The target, the McjB C-terminal domain-containing protein from Marispirochaeta aestuarii, poses a problem of mixed chemistry. Its binding site combines greasy side chains, which favor burial, with lysines and arginines, which need water or a polar partner. A binder has to cover the first kind without stranding the second.

Target sequence: MKVLLKLSIERFKKFFLLTSAEKYLFLSSWLWLSRVRKSLRKKPFKTVLSNVNKLAEKRKSVSNVKISADDISLAVERCSGIFHGNCDCLPKALAGRILFARYGYNTVLRIGAVRSSGSDFTAHAWLESDGKIVVGDIPGIKDFKLFEGIEGVLF

The starting minibinder has 64 residues and faces the site with a four-stranded sheet.

Starting sequence: MIEILRRFNFYEGIVIYVVKYKDKLYLALVDVRDNEFVAASDKDPTEEDIKKIEKKVLEEAKKQ

The predicted pose of the binder on its target:
């Protein structure tokens, strides 16, 4: 018998079964993030918001696989890669809205801005579920002034 | 009365205007590609105040 860490069989299962689930979650996160970025470039913003809401509603609970909100959050955040903060925050929140809905979660999209330093302003988009920020959490987020009418309620 | 203090980009074609109106600061989110007002920052602005802010920021956006 090969001398293996307990990890060899459990990690093999985890790498294959959880890796398959992680691969699916990562690939679908990558796909939706890419589609959302493309839509944001090519379509009016209100149209993108409406389409994301429709997709989230249409795809609500289509998966019966139990996946934690933290795992979905991690997948979305890992796909982002480059401008983790402000530059990629809007596509992440929108893609996250679709992904969270797939697994039965309700989300609220937030967009806000705050005075950063001197005369500059910073804008940010994030996603909330069950009172928690699940995508796009940053320090000082409680100080952001919200845009009205952006809050998405699935239904 | 309505003074646009600043404009900054949020995301491709989506800009935010900082507006002073009645000694209060408002933020207005505008899609400049189709010249469309999206939202304003305030809990409970009057519908009249929102329309004035919308008109001003859309006129400013057209000056591009």
């Amino acid at each position: 018998m090969k001398v293996l860490l307990k990890l060899s069989i459990e990690r093999f299962k985890k790498f294959f079964l959880l890796t398959s689930a992680e691969k699916y979650l990562f690939l679908s996160s990558w796909l939706w993030l890419s589609r959302v970025r493309k839509s944001l470039r090519k379509k009016p913003f209100k149209t993108v918001l409406s389409n994301v809401n429709k997709l989230a509603e249409k795809r609500k609970s289509v998966s019966n696989v139990k996946i934690s909100a933290d795992d979905i959050s991690l997948a979305v955040e890992r796909c982002s890669g480059i401008f983790h903060g402000n530059c990629d925050c809007l596509p992440k929140a929108l893609a996250g809205r679709i992904l969270f809905a797939r697994y039965g979660y309700n989300t609220v999209l937030r967009i806000g801005a705050v005075r950063s330093s001197g005369s500059d302003f910073t804008a940010h988009a994030w996603l909330e579920s069950d009172g928690k920020i699940v995508v796009g959490d940053i320090p000082g987020i409680k100080d952001f002034k919200l845009f009205e009418g952006i809050e998405g309620v699935l239904f | 009365m309505i003074e646009i203090l600043r404009r900054f980009n949020f995301y491709e074609g989506i800009v935010i205007y900082v507006v002073k109106y009645k000694d209060k600061l408002y933020l207005a989110l505008v899609d400049v590609r189709d010249n469309e007002f999206v939202a304003a920052s305030d809990k409970d602005p009057t519908e009249e105040d929102i329309k004035k802010i919308e008109k001003k920021v859309l006129e400013e956006a057209k000056k591009q």

All structures and binding outcomes here are computational estimates, and none has been measured. Each design is built from, and compared with, the best one so far, called the reference. Substitutions are always in the binder.

## Design 1: Ala40Val

The predicted binding outlook for Ala40Val is positive. In the binder's fourth strand, both residues make the same backbone hydrogen bond with target Glu148. Nearby, binder Asp42 gains a salt bridge to target Lys145, while binder Leu29 loses touch with target Phe45. Valine suits strands better than alanine and may steady this edge of the sheet. This design becomes the reference.

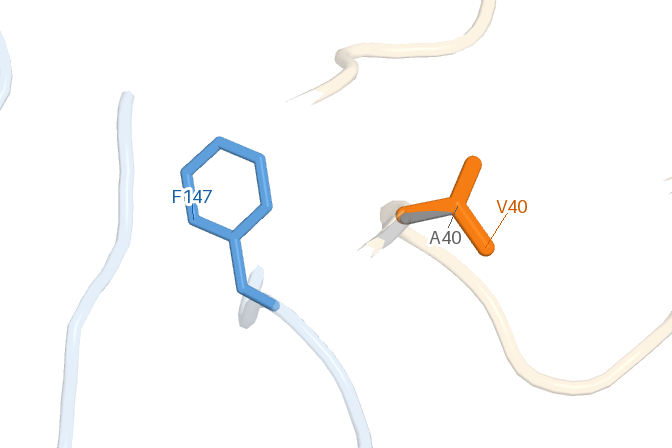
Ala40Val near target Phe147, with the old side chain gray, the new one orange and target residues blue. The close-ups each come from a single predicted structure, whose polar contacts are dashed; the text follows the consensus of the predictions, so the two can differ.

## Design 2: Asp42Ala

In terms of predicted binding, Asp42Ala leaves the binder on par with the reference. This loop position gives up its salt bridge to target Lys145, while neighboring binder Ser41 finds the target's Leu146 backbone and Phe147. Either the ion pair is worth little or the new contacts compensate. Asp42 stays.

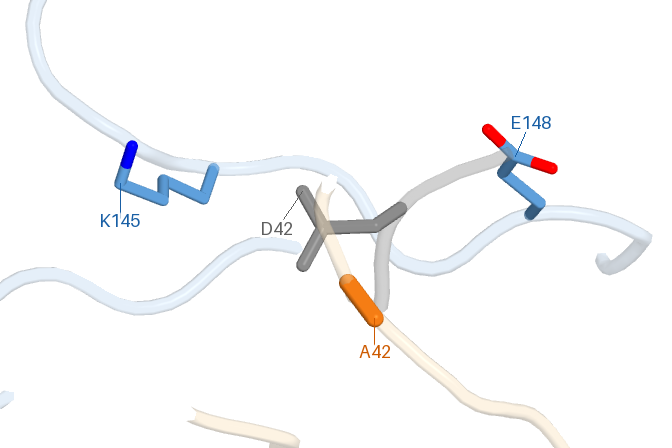
Asp42Ala with target Lys145 and Glu148.

## Design 3: Arg6Phe, Lys22Tyr, Phe37Tyr

Arg6Phe, Lys22Tyr and Phe37Tyr: a worse binder, by prediction. In the first strand, Arg6 hydrogen-bonds to the backbone of target Ser119 and pairs with target Asp120. Phenylalanine can do neither, and rests against target Ser119 and Phe121. Position 22 has no steady contact either way, and position 37 keeps its backbone bond to target Lys46. The cost cannot be assigned to one substitution, and all three are dropped.

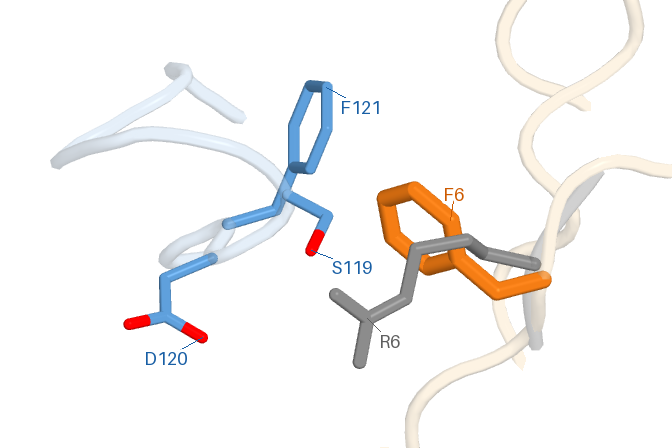
Arg6Phe with target Ser119, Asp120 and Phe121.

## Design 4: Val40Leu

The Val40Leu variant's computed affinity is about the same as the reference's. The backbone bond to target Glu148 survives, though binder Leu27 slips off target Ala113. Since the contact at position 40 runs through the main chain, it plausibly accommodates either side chain. Valine is kept.

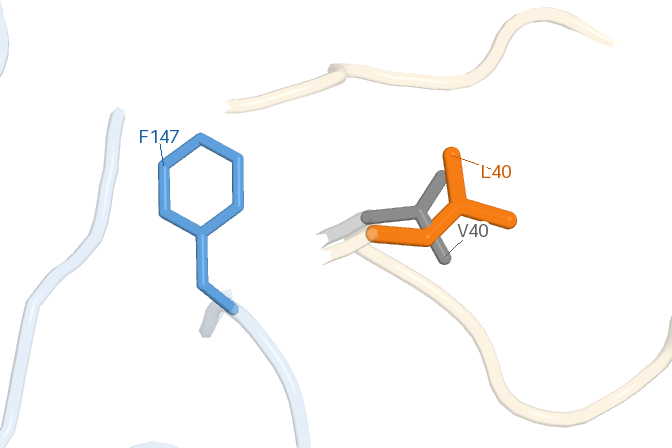
Val40Leu beside target Phe147.

## Design 5: Leu29Ala, Arg33Glu, Phe37Tyr

If I had to sum up the prediction for Leu29Ala, Arg33Glu and Phe37Tyr, it would be "much worse". From a binder loop, Arg33 donates hydrogen bonds to the backbone of target Leu40, Arg41 and Lys43. Carbonyls at a helix end welcome a positive donor, and glutamate makes no steady contact there. Ala29 still touches target Phe147, and Tyr37 keeps its backbone bond. Losing arginine is my leading suspect, though it is not tested alone. The reference stands.

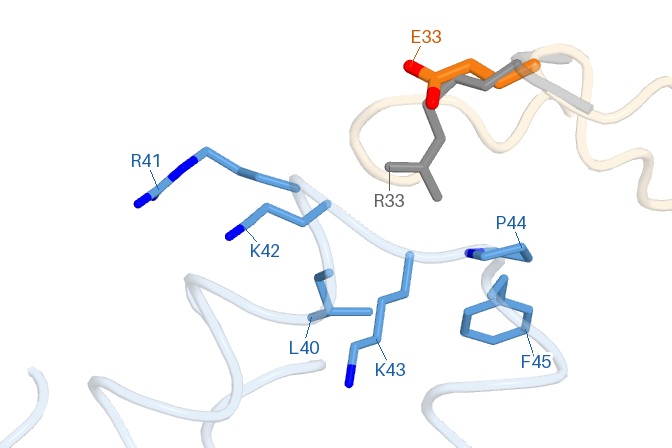
Arg33Glu beside the target stretch from Leu40 to Phe45.

## Design 6: Tyr11Phe, Ile14Trp, Ala28Trp

Tyr11Phe, Ile14Trp and Ala28Trp together make predicted binding far weaker. Phe11 keeps target Leu40 and Pro91 but trades Leu90 for Cys87. In the second strand, Trp14 extends beyond target Phe45 to Leu90 and Ile111, while position 28 only grazes target Phe147 before and after. Binder Phe10 loses target Leu90, and binder Asp31 stops packing against target Phe45. The added bulk may displace its neighbors, and the set is discarded.

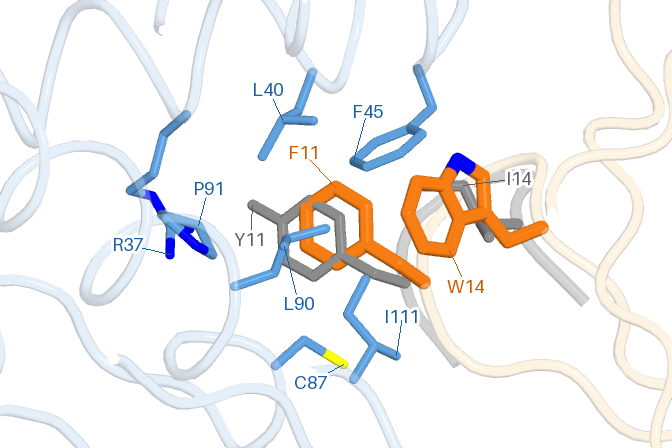
Tyr11Phe and Ile14Trp among target Leu40, Phe45, Cys87, Leu90, Pro91 and Ile111.

## Design 7: Glu12Leu

For Glu12Leu, the modelled binding outlook is neutral. Glutamate in this loop lies against target Arg41, and leucine keeps that contact while adding target Leu40. The extra hydrophobic contact brings no evident gain, perhaps because it sits at the rim of the site. Glu12 remains.

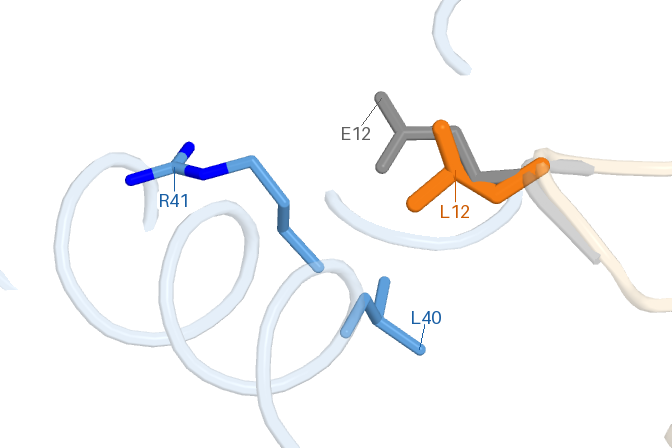
Glu12Leu with target Leu40 and Arg41.

## Design 8: Phe10Val

Phe10Val is expected to make the binder far inferior to the reference. From the first strand, the phenylalanine ring fills a largely hydrophobic pocket formed by target Cys89, Leu90, Ile111, Ala123 and His124. Valine reaches only Ala123. Binder Phe8 picks up contacts and binder Glu12 pairs with target Arg41, but these do not make up the loss. This lone substitution suggests that the pocket needs size as well as grease, so Phe10 stays.

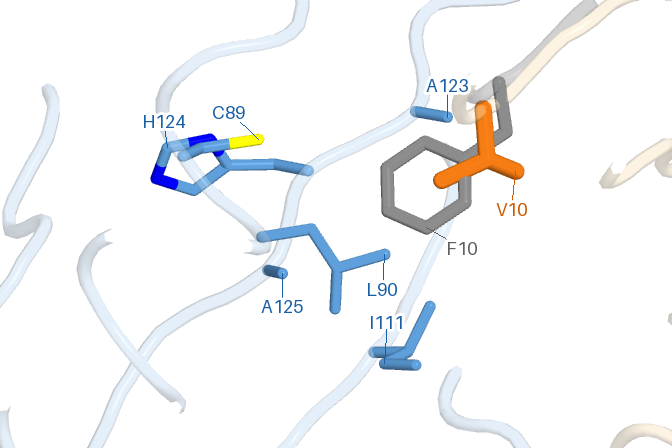
Phe10Val with target Cys89, Leu90, Ile111, Ala123, His124 and Ala125.

## Design 9: Phe10Lys, Arg33Lys, Val40Ala

Phe10Lys, Arg33Lys and Val40Ala: a far worse binder in the prediction. The complex cannot be modelled reliably, so there are no new contacts to read. Chemically, the set puts a charge where a ring filled the pocket, replaces arginine's broad hydrogen-bonding group with a single amine, and undoes Ala40Val. Any of these could contribute, and none is kept.

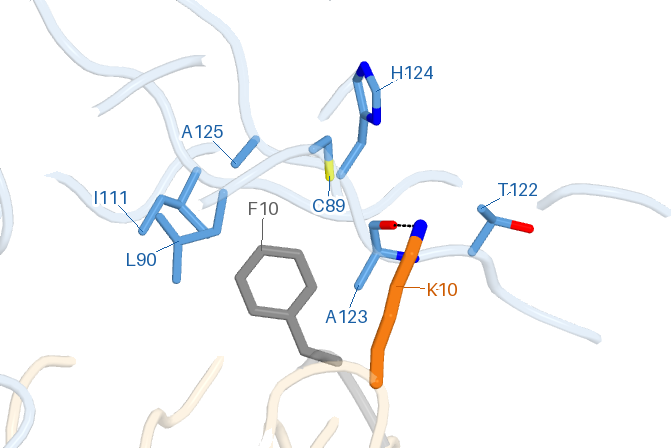
Phe10Lys with target Cys89, Leu90, Ile111 and Thr122 through Ala125.

## Design 10: Arg6Lys, Leu25Glu, Asp34Tyr

With Arg6Lys, Leu25Glu and Asp34Tyr, predicted affinity increases. Lys6 preserves the bonds to target Ser119 and Asp120 and now leans on target Phe121. In the third strand, Leu25 only brushes target Arg115 and Lys145, whereas Glu25 forms a salt bridge with the first and a backbone bond with the second. In the loop, Tyr34 keeps the old aspartate's contact with target Pro44, adds target Lys43 and hydrogen-bonds to the backbone of target Lys42.

Elsewhere, binder Leu29 reaches target Ile111, and binder Glu36 replaces Phe37 as the hydrogen-bond partner of target Lys46. The credit belongs to the set, which is carried forward in the new reference.

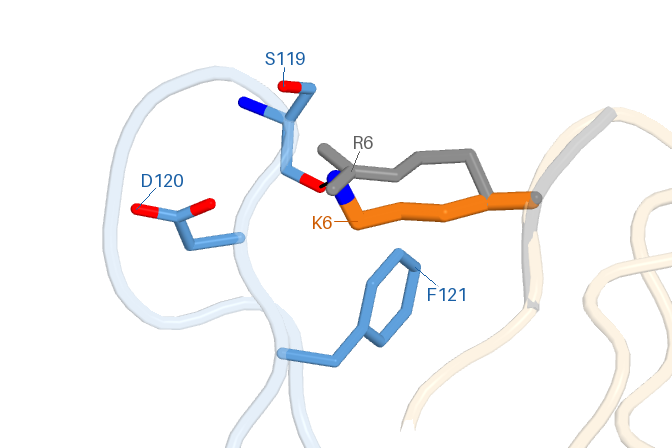
Arg6Lys with target Ser119, Asp120 and Phe121.

## Design 11: Glu47Gln

In a word, the forecast for Glu47Gln is "neutral". This position lies in the binder's helix and has no steady target contact with either residue. Removing a charge away from the interface appears to matter little, and the reference is unchanged.

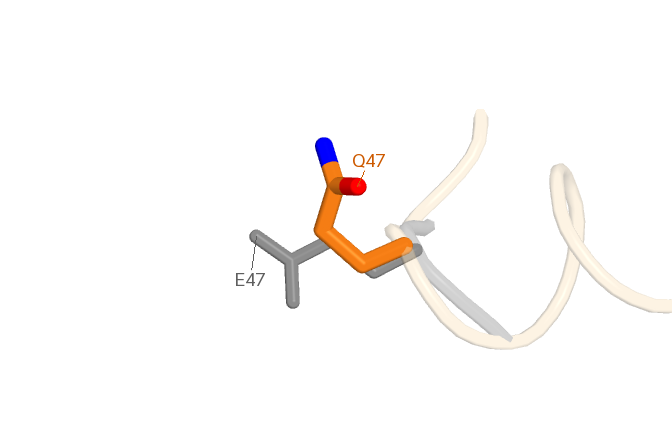
Glu47Gln, with no target residue close enough to be drawn.

## Design 12: Phe8Leu, Glu25Tyr, Val38Met

Phe8Leu, Glu25Tyr and Val38Met make computed binding weaker. Leu8 still meets target Phe121, and Met38 still meets target Phe45 and Lys46. Tyr25 retains the backbone bond to target Lys145 but gives up the salt bridge to target Arg115. Binder Glu36 and Leu29 also lose their hold on target Lys46 and Ile111, respectively. With losses this scattered, no single cause stands out. The set is dropped.

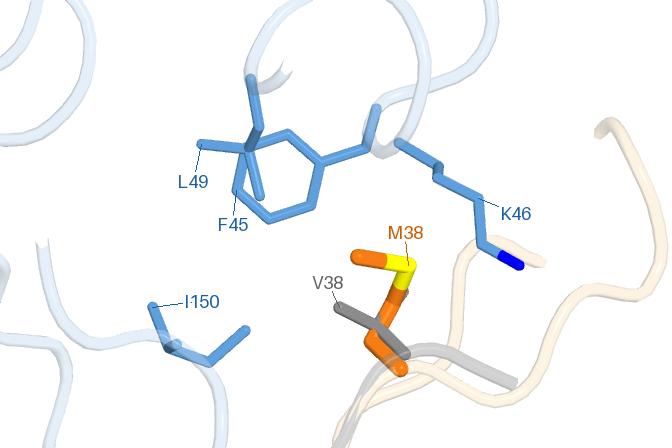
Val38Met with target Phe45, Lys46, Leu49 and Ile150.

## Design 13: Glu36Phe, Phe37Glu, Ala39Met

The predicted outlook for Glu36Phe, Phe37Glu and Ala39Met is strongly negative. All three sit in the fourth strand. Phe36 loses glutamate's hydrogen bond and packing with target Lys46, though Glu37 now lies against that lysine. Ala39 nestles against target Phe147 and Ile150, while the longer methionine keeps Ile150 but trades Phe147 for Phe45 and Lys46. Binder Lys6 and Glu25 also lose hydrogen bonds, hinting that the whole sheet shifts. None of the three is retained.

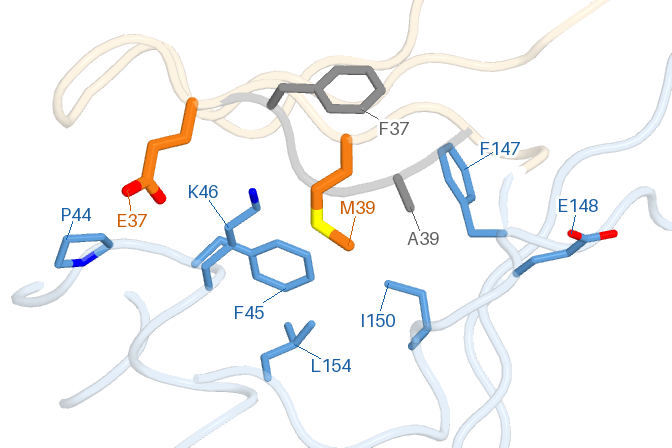
Ala39Met and Phe37Glu near target Phe45, Lys46, Phe147 and Ile150.

## Design 14: Lys6Tyr, Phe10Glu, Glu36Tyr

Lys6Tyr, Phe10Glu and Glu36Tyr presumably leave the binder far inferior to the reference in predicted binding. Tyr6 loses the polar bonds to target Ser119 and Asp120, and Tyr36 touches target Lys46 without a hydrogen bond. Glu10, like valine before it, contacts only target Ala123. An underfilled pocket, now offered a charge, is the likeliest explanation, although the others may contribute. The reference holds.

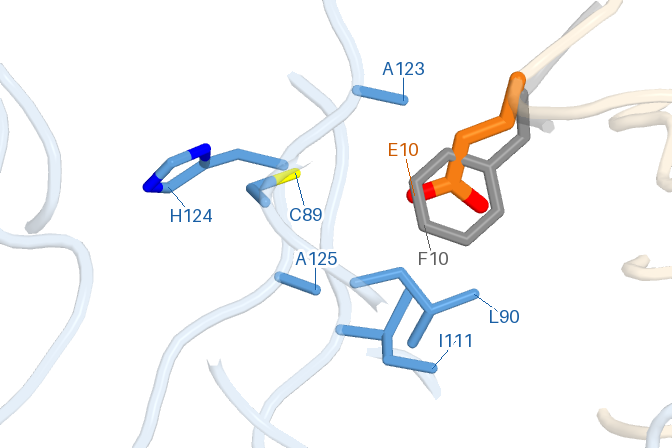
Phe10Glu with target Cys89, Leu90, Ile111, Ala123, His124 and Ala125.

## Design 15: Glu12Pro, Glu25Ala, Leu27Val

Glu12Pro, Glu25Ala and Leu27Val: no real change in predicted binding. Position 12 has little contact to lose, and Val27 reaches the same target residues as leucine: Ala113, Lys145 and Phe147. Ala25 gives up both the salt bridge to target Arg115 and the backbone bond to target Lys145. That salt bridge therefore looks dispensable, unless gains such as binder Leu29 meeting target Phe45 mask its loss. The reference is kept.

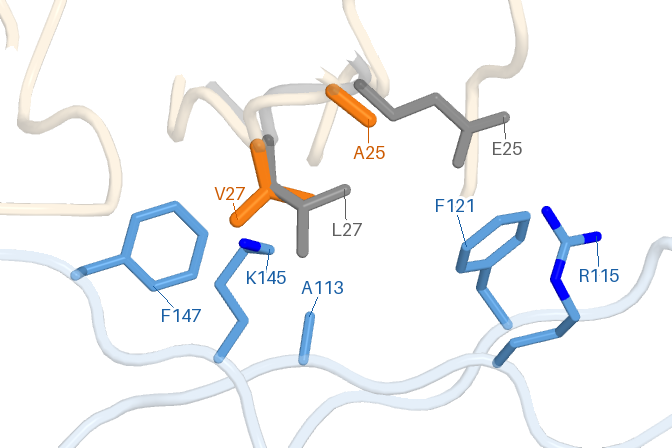
Leu27Val and Glu25Ala with target Ala113, Arg115, Phe121, Lys145 and Phe147.

## Design 16: Lys6Tyr

On its own, Lys6Tyr maintains the modelled affinity. Tyrosine lies against target Ser119 and Phe121, and this packing may offset the lost hydrogen bond to Ser119 and salt bridge to Asp120. The result points away from position 6 as the cause in design 14, and cautions against blaming Arg6Phe for design 3. Lys6 stays.

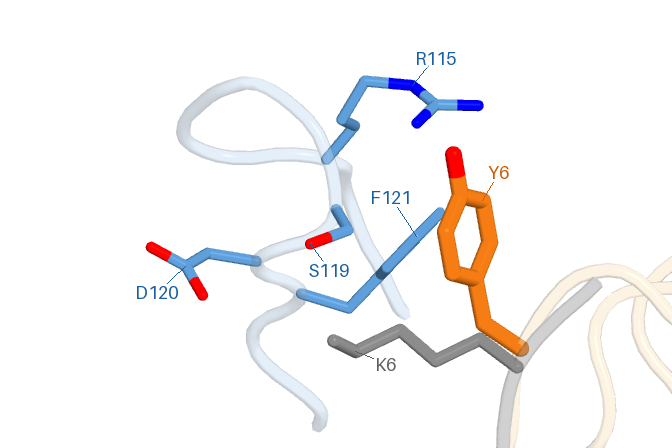
Lys6Tyr with target Arg115, Ser119, Asp120 and Phe121.

## Design 17: Tyr34Phe

My one-word summary of the prediction for Tyr34Phe is "neutral". Removing the hydroxyl removes the hydrogen bond to the backbone of target Lys42, but the ring still covers target Lys43 and Pro44. Whatever this position contributes probably comes from packing. Tyrosine remains in the reference.

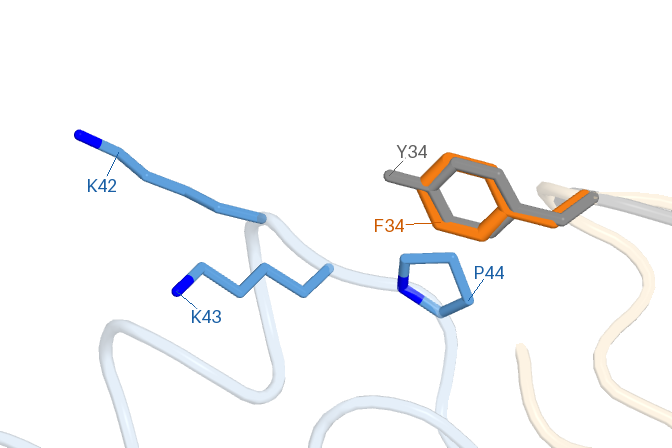
Tyr34Phe with target Lys42, Lys43 and Pro44.

## Design 18: Lys43Glu

Lys43Glu makes no appreciable difference to computed binding. The binder's loop lysine rests against target Glu148, whereas glutamate pairs with target Lys145. Binder Asp42 loses its own bridge to that lysine and ends up near the like-charged target Glu148. One ion pair seems simply to replace another, and the substitution is not adopted.

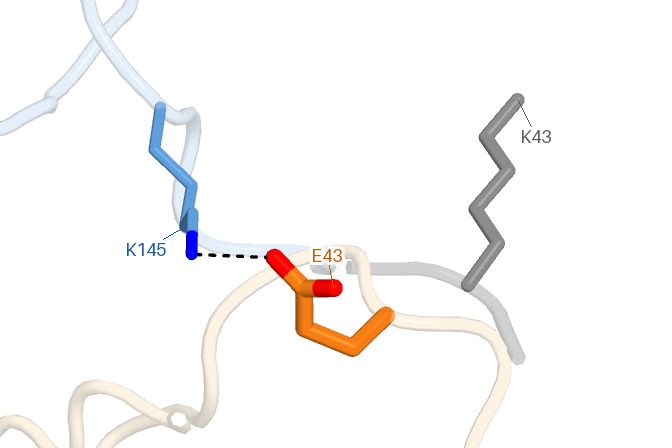
Lys43Glu with target Lys145, the old binder overlaid on the new pose.

## Design 19: Phe8Trp, Leu27Ile, Asp31Glu

For Phe8Trp, Leu27Ile and Asp31Glu, the computed outlook is strongly negative. Trp8 adds a hydrogen bond to the backbone of target Phe121, and Ile27 trades target Ala113 for Phe121. Glu31 keeps its bond to the backbone of target Phe45 but packs against Pro44 instead. Binder Lys6 and Asp42 lose hydrogen bonds, and binder Leu29 leaves target Ile111. These modest shifts do not clearly explain so large a drop. The set is rejected.

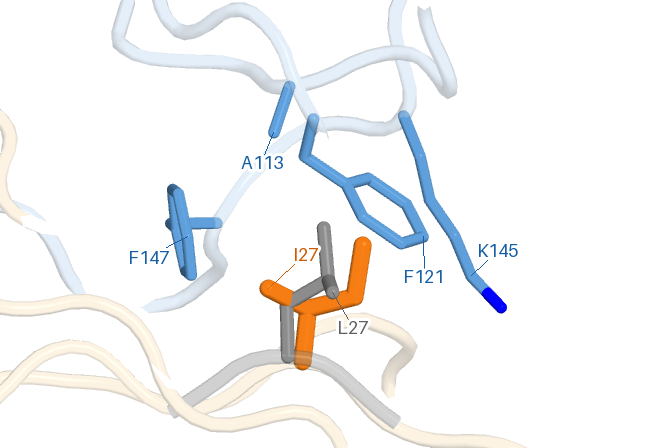
Leu27Ile with target Ala113, Phe121, Lys145 and Phe147.

## What the target wants

The best overall is design 10, which carries Arg6Lys, Leu25Glu, Asp34Tyr and Ala40Val. It is predicted to bind far better than the starting binder, with a confidently modelled interface.

Final sequence: MIEILKRFNFYEGIVIYVVKYKDKEYLALVDVRYNEFVAVSDKDPTEEDIKKIEKKVLEEAKKQ

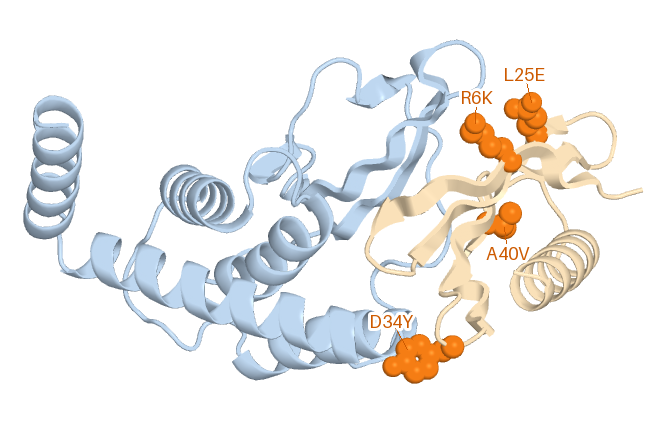
The final complex, with the target pale blue, the binder pale orange and side chains that differ from the start as orange spheres.

Most clearly, the predictions favor a large hydrophobic ring at binder position 10, against target Leu90, Ile111, Ala123 and His124. Around it, binder Phe8 and Val18 cover target Phe121, Tyr11 covers target Leu40, Leu90 and Pro91, and the aliphatic residues at 14, 16, 27, 29, 38 and 39 meet target Phe45 or Phe147.

The favored polar contacts largely address the target's backbone: binder Arg33 at the helix end, Asp31 at target Phe45, Glu36 at target Lys46 and Val40 at target Glu148. Evidence for the first three comes only from combined substitutions. Position 40 does better with valine than alanine and accepts leucine, while position 34 takes either tyrosine or phenylalanine. Salt bridges from binder positions 6, 25 and 42 look negotiable, and positions 12, 43 and 47 tolerate the changes tried.

The predictions argue against a small or charged residue at position 10 and, more tentatively, against an acid at 33 or extra bulk at 8, 14, 28 and 39, where a larger side chain may unsettle a sheet that already fits.